Target, a GNAT family acetyltransferase from Prevotellaceae: MQIKQEEKPTSGRFVAFENGVEIGQMEYEWDDKERFAITHTLVGKAYEGRGVARALLDEAVAYARQNNKKIRAVCSYVVAQFARHRAYDDVNSSK

Starting nanobody, numbered sequentially along its chain: EVQLVESGGGLVQAGGSLRLSCVASGIGDGLYYMAWYRQPPGNERDWVATISRRSISYADSVKGRFTVSRDNAKNTLYLQMNSLEPEDTATYYCWDIYNGIWGQGTLVTVSS

All structures, and all verdicts on whether binding improved, worsened or held steady, were computed rather than measured.

## Design 1: position 97

Replacing I with A at position 97, in the starting nanobody's CDR3, sharply lowered predicted affinity. I97 had rested against target E22 and I23, and alanine is probably too short to cover that surface. The variant could not be placed reliably on the target, so the starting sequence remained the template.

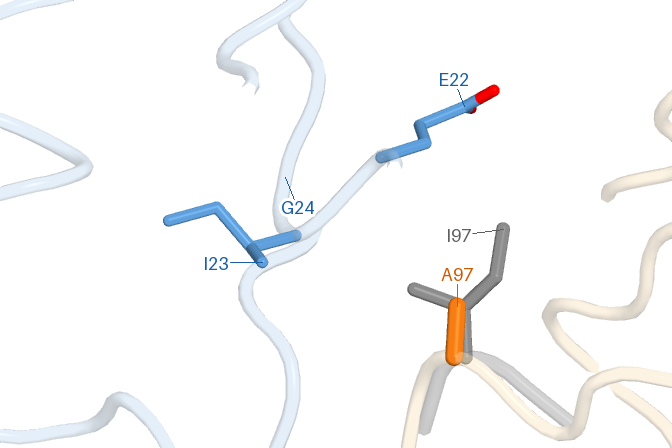
I to A at position 97 beside target E22, I23 and G24, with the old side chain gray, the new one orange and target residues blue. Throughout, dashed lines are the polar contacts of just the one model drawn; a bond that most other predictions lack is treated as absent in the text.

## Design 2: positions 97 and 98

I to D at position 97 and Y to P at position 98 together caused a large predicted loss, with no dependable binding geometry. Aspartate may be repelled by target E22, while proline lacks the amide hydrogen that could have served Y98's backbone bond to target K45. Both replacements were dropped.

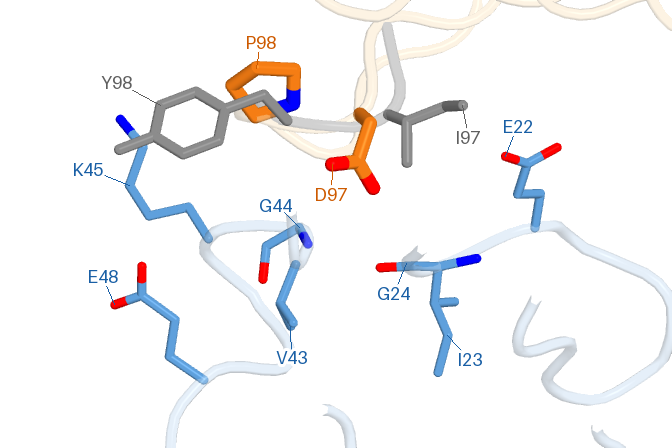
D97 and P98, overlaid on the earlier pose, near target E22, I23 and K45.

## Design 3: positions 50 and 57

In CDR2, T to W at position 50 and S to R at position 57 were expected to reduce affinity greatly. T50 had hydrogen-bonded to target E22, and S57 to target E6 and R13. Tryptophan may have crowded the site, or arginine repelled R13, but the complex was too uncertain to tell. Neither was kept.

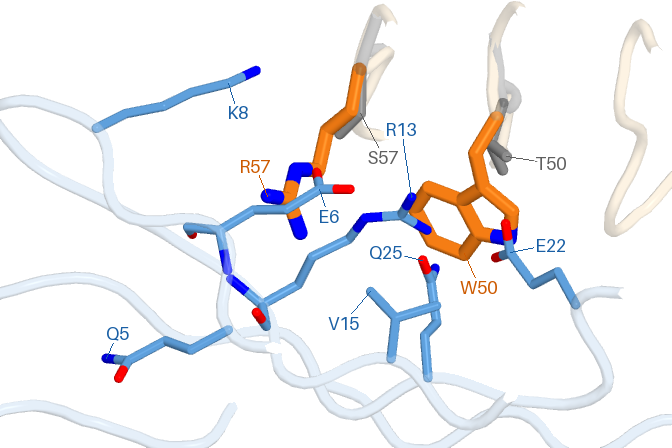
W50 and R57, overlaid on the earlier pose, near target E6, R13 and E22.

## Design 4: positions 95 and 98

With W to L at position 95 and Y to E at position 98, predicted affinity fell. These CDR3 rings had lain against target V21 and K45, respectively. Losing their broad surfaces may explain the result, although the variant's placement was unreliable and neither replacement could be singled out. The template stayed unchanged.

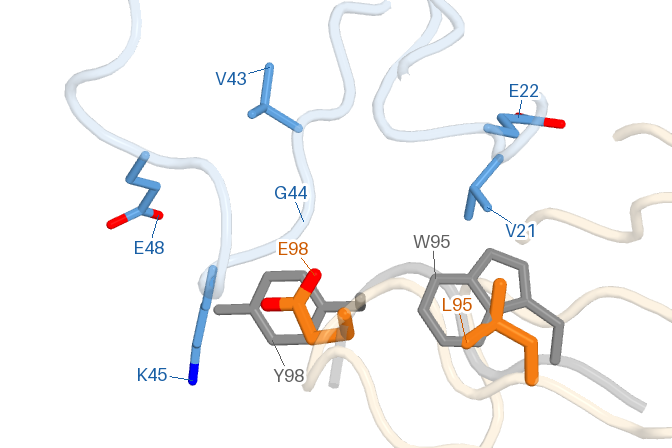
L95 and E98 near target V21, E22 and K45.

## Design 5: position 50

T to V at position 50 lowered predicted affinity and was discarded. T50 had touched target R13 and hydrogen-bonded to target E22. No trustworthy pose emerged, but valine has nearly threonine's shape without its hydroxyl, suggesting that the hydrogen bond mattered.

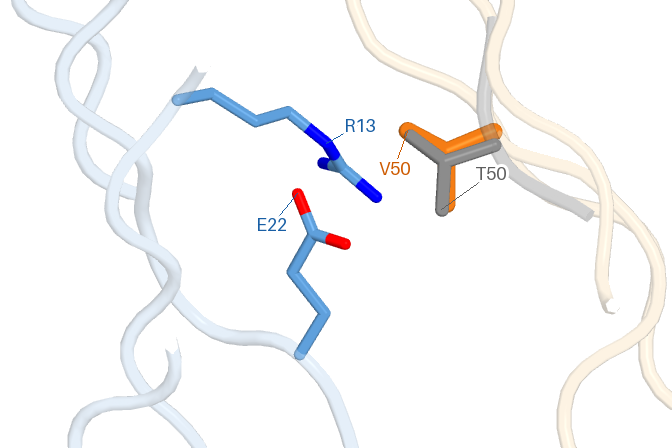
V50 near target R13 and E22.

## Design 6: position 32

Y to K at position 32, in CDR1, raised predicted affinity, and this design became the template. Neither residue touched the target consistently, so contacts did not explain the gain.

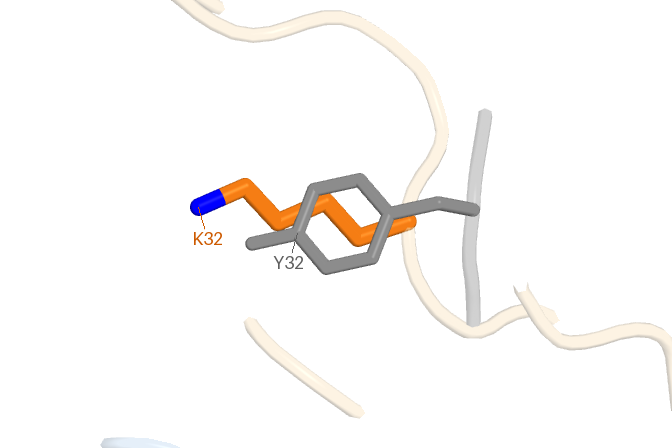
Y to K at position 32, with no target residue close enough to show.

## Design 7: positions 33 and 57

Predicted affinity was much lower with Y to R at position 33 and S to A at position 57. Y33, in CDR1, had lain across target E22, G24, Q25 and L42, hydrogen-bonding to E22 and the backbone of G24 and Q25. Alanine also removed the hydroxyl that had reached target E6 and R13. The rejected pair gave no reliable pose, and either replacement could have been responsible.

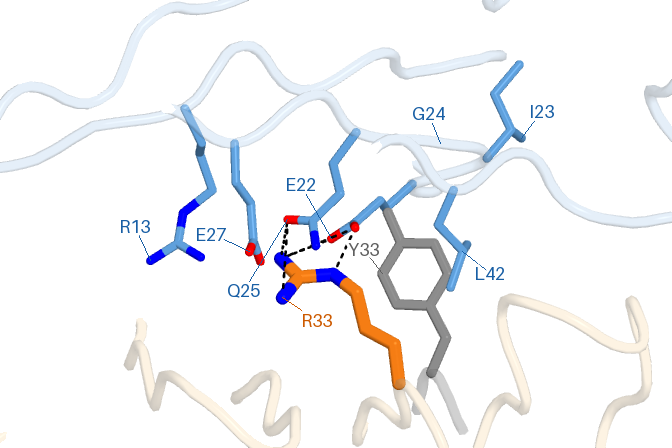
R33 near target E22, G24, Q25 and L42.

## Design 8: position 33

Y to I at position 33 brought a predicted loss and was not retained. Isoleucine still touched target Q25 and L42 but made none of tyrosine's hydrogen bonds. Binder S52 also lost its bond to target Q25, while binder K32 reached L42, so the effect may have involved a wider rearrangement.

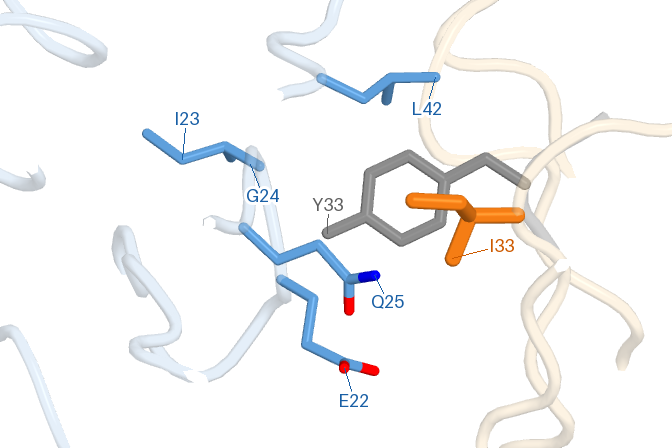
I33 near target Q25 and L42.

## Design 9: position 55

S to L at position 55, in CDR2, left predicted affinity about the same. A hydrogen bond to target E27 gave way to contact with target R13 and E27, and binder S57 lost its bond to R13. The added surface may have offset the lost bonds. The template kept serine.

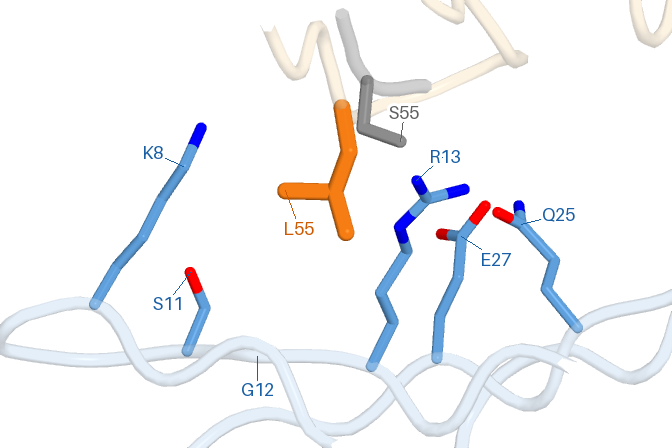
L55 near target R13 and E27.

## Design 10: position 33

Y to W at position 33 was expected to reduce affinity severely. The larger ring met target G24, Q25, L42 and V43 but lost E22 and tyrosine's hydrogen bonds, and binder S52 again let go of Q25. Extra aromatic surface apparently could not make up for the altered fit, and tyrosine stayed.

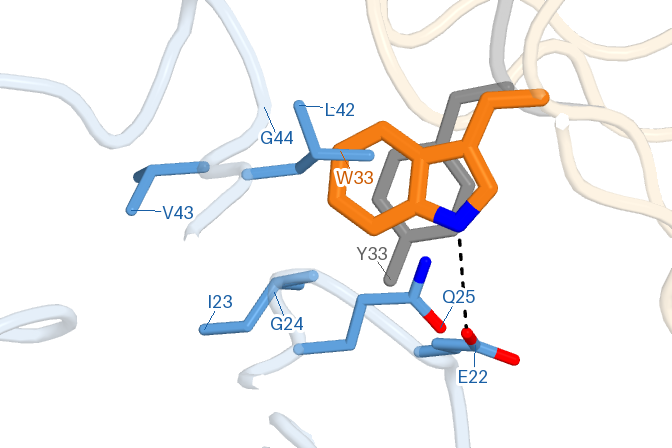
W33 near target G24, Q25, L42 and V43.

## Design 11: position 52

A large predicted loss followed S to L at position 52, in CDR2. Serine had hydrogen-bonded to target Q25. Leucine cannot make that bond and may be too bulky here, though no credible pose was available to check. It was set aside.

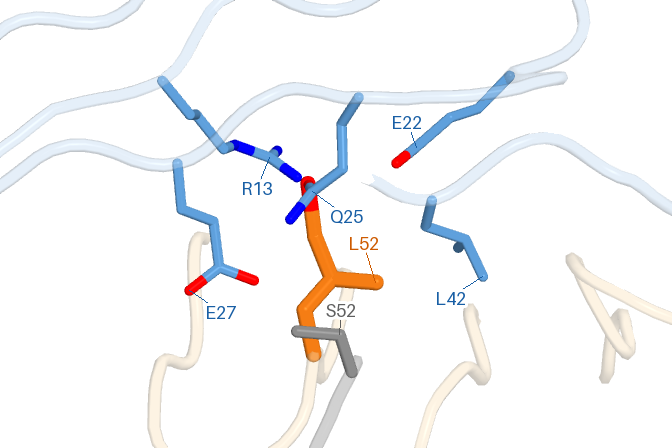
L52 near target Q25 and E27.

## Design 12: position 57

S to Y at position 57 was expected to enhance affinity and joined K32 in the template. Serine's bonds to target E6 and R13 gave way to a ring lying against target E6, K8, G12 and R13, with a hydrogen bond to the G12 backbone. Long charged side chains have nonpolar stems, which probably suited the ring.

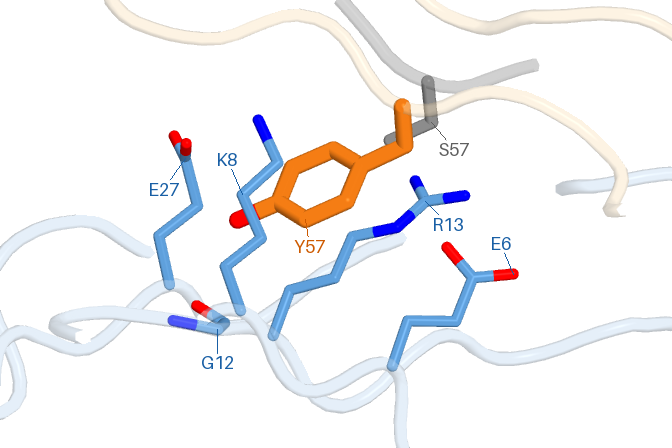
Y57 among target E6, K8, G12 and R13.

## Design 13: position 56

Predicted affinity rose with I to T at position 56, in CDR2, and the replacement was carried forward. Both residues bonded to target K8 through their own backbone, and binder Y57 lost its bond to target G12. These contacts offered no explanation for the improvement.

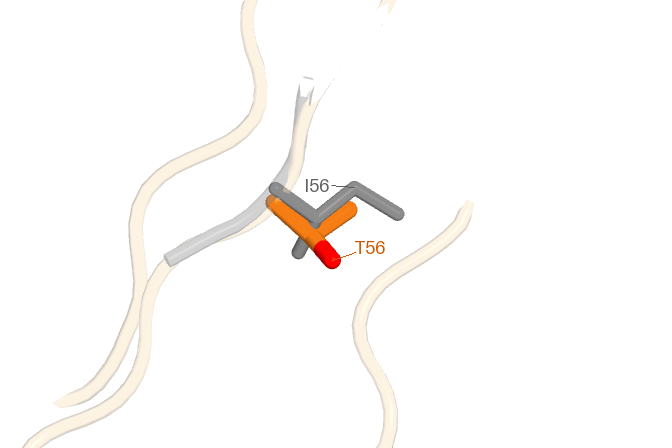
I to T at position 56, with no target residue close enough to show.

## Design 14: position 33

Y to N at position 33 made little difference to predicted affinity. Of tyrosine's target partners, asparagine kept only L42. Elsewhere, binder I97 reached L42, binder S55 switched from target E27 to K8, and framework Y37 lost its bond to target G20. The new contacts may have compensated, showing that tyrosine's network was not indispensable in the model. The template retained Y33.

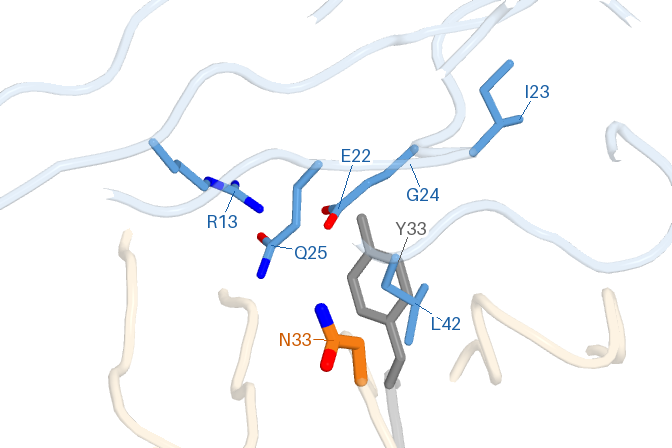
N33 near target E22, Q25 and L42.

## Design 15: positions 55 and 100

S to D at position 55 and G to S at position 100 yielded a predicted gain, and both entered the template. D55 formed a salt bridge with target K8 in place of serine's bond to target E27. In CDR3, where glycine had made no lasting contact, S100 touched target A46 and hydrogen-bonded to the backbone of target K45 and A46. Binder Y98 also reached target L42. Either replacement, or both, could have supplied the benefit.

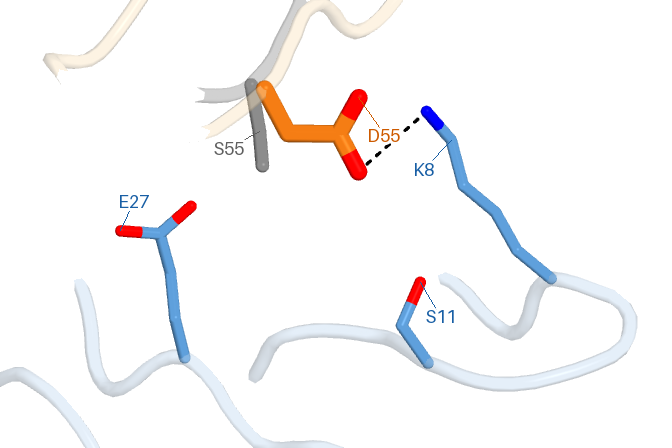
D55 near target K8, S11 and E27.

## Design 16: position 100

S to N at position 100 made predicted affinity fall steeply. Asparagine only grazed target A46 and lost serine's bonds to the loop backbone. Binder Y37, W95 and W102 also lost interactions along target G20 to E22, suggesting that the longer side chain unsettled the interface. S100 was retained.

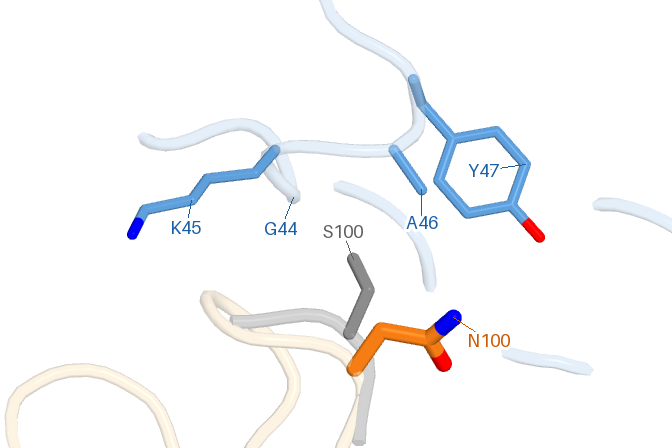
N100 near target K45 and A46.

## Design 17: position 54

R to G at position 54, in CDR2, produced a large predicted loss and was rejected. R54 had bonded to target H40 in the starting complex but had no persistent contact in this template, so contacts did not account for the result. Glycine may have loosened the binder's loop; the variant's position on the target was uncertain.

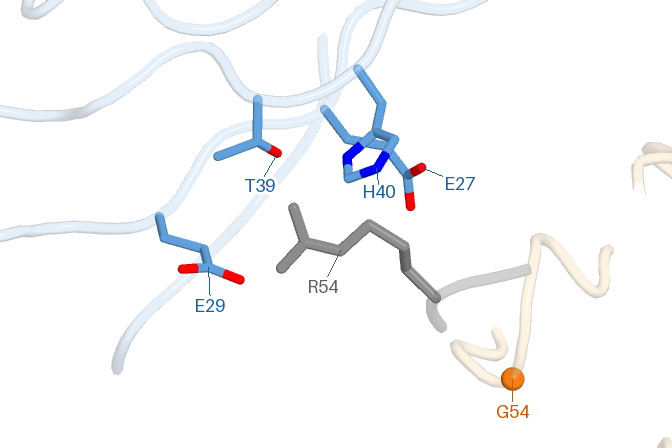
G54, overlaid on the earlier pose, near target E27 and H40.

## Design 18: position 98

Predicted affinity was far lower after Y to L at position 98, and no reliable complex emerged. Y98 had rested against target L42 and K45 while forming a backbone-to-backbone bond with K45. Leucine could in principle keep that bond, which points to the ring as important. Tyrosine remained.

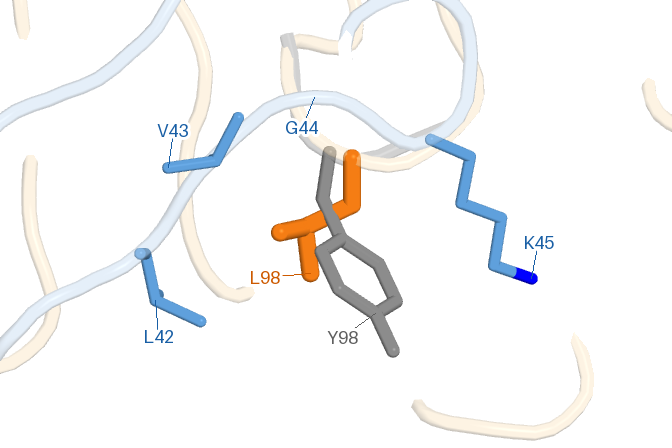
L98, overlaid on the earlier pose, near target L42 and K45.

## Design 19: position 33

Y to Q at position 33 was expected to reduce affinity substantially and was not adopted. Glutamine hydrogen-bonded to target Q25 and H40 and touched L42, but lost E22 and G24. Despite some new contacts elsewhere, binder Y57 lost a bond to target E27, and binder I97 left target I23. The contacts did not clearly explain why glutamine fared so much worse than asparagine.

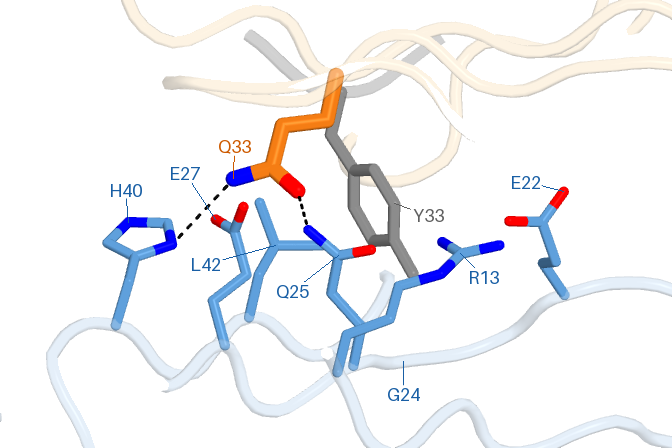
Q33 near target Q25, H40 and L42.

## The final design

Design 15 was the best overall, carrying K32, D55, T56, Y57 and S100. Its interface was modelled with confidence, and its predicted affinity was far higher than that of the starting nanobody.

Final sequence: EVQLVESGGGLVQAGGSLRLSCVASGIGDGLKYMAWYRQPPGNERDWVATISRRDTYYADSVKGRFTVSRDNAKNTLYLQMNSLEPEDTATYYCWDIYNSIWGQGTLVTVSS

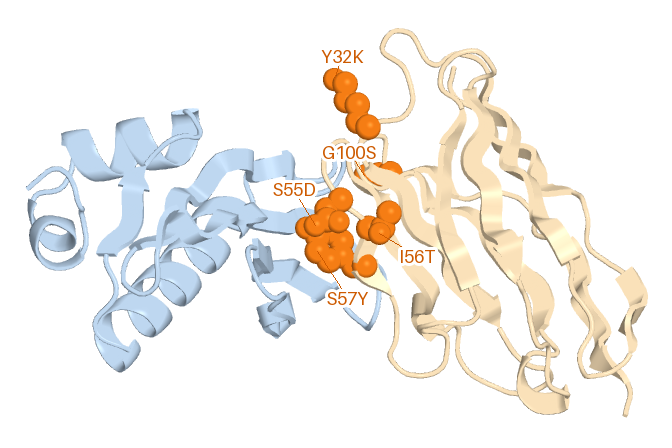
The final complex, with the target pale blue, the binder pale orange and side chains that differ from the start as orange spheres.

## What the predictions favor

Along the target strand from V21 to Q25, the predictions favor nonpolar cover from binder W95, I97 and W102, with hydrogen bonds from Y37 and T50. Tyrosine remains the preferred residue at binder position 33: asparagine was tolerated, but isoleucine, tryptophan and glutamine were not.

Around target K8, R13 and E27, they favor a small polar residue at binder position 52 and an aromatic ring at 57. At the target's K45 and A46 loop, they favor a ring at binder position 98 and a short hydroxyl side chain at 100. An acid at 55 complements target K8, although D55 and S100 were only introduced together. Binder K32 and T56 are also favored, for reasons the contacts did not reveal.

The predictions argue against shrinking binder I97, removing the hydroxyl at 50 or the ring at 98, enlarging S52 or S100, and placing glycine at 54, even where the existing residue appears to touch nothing.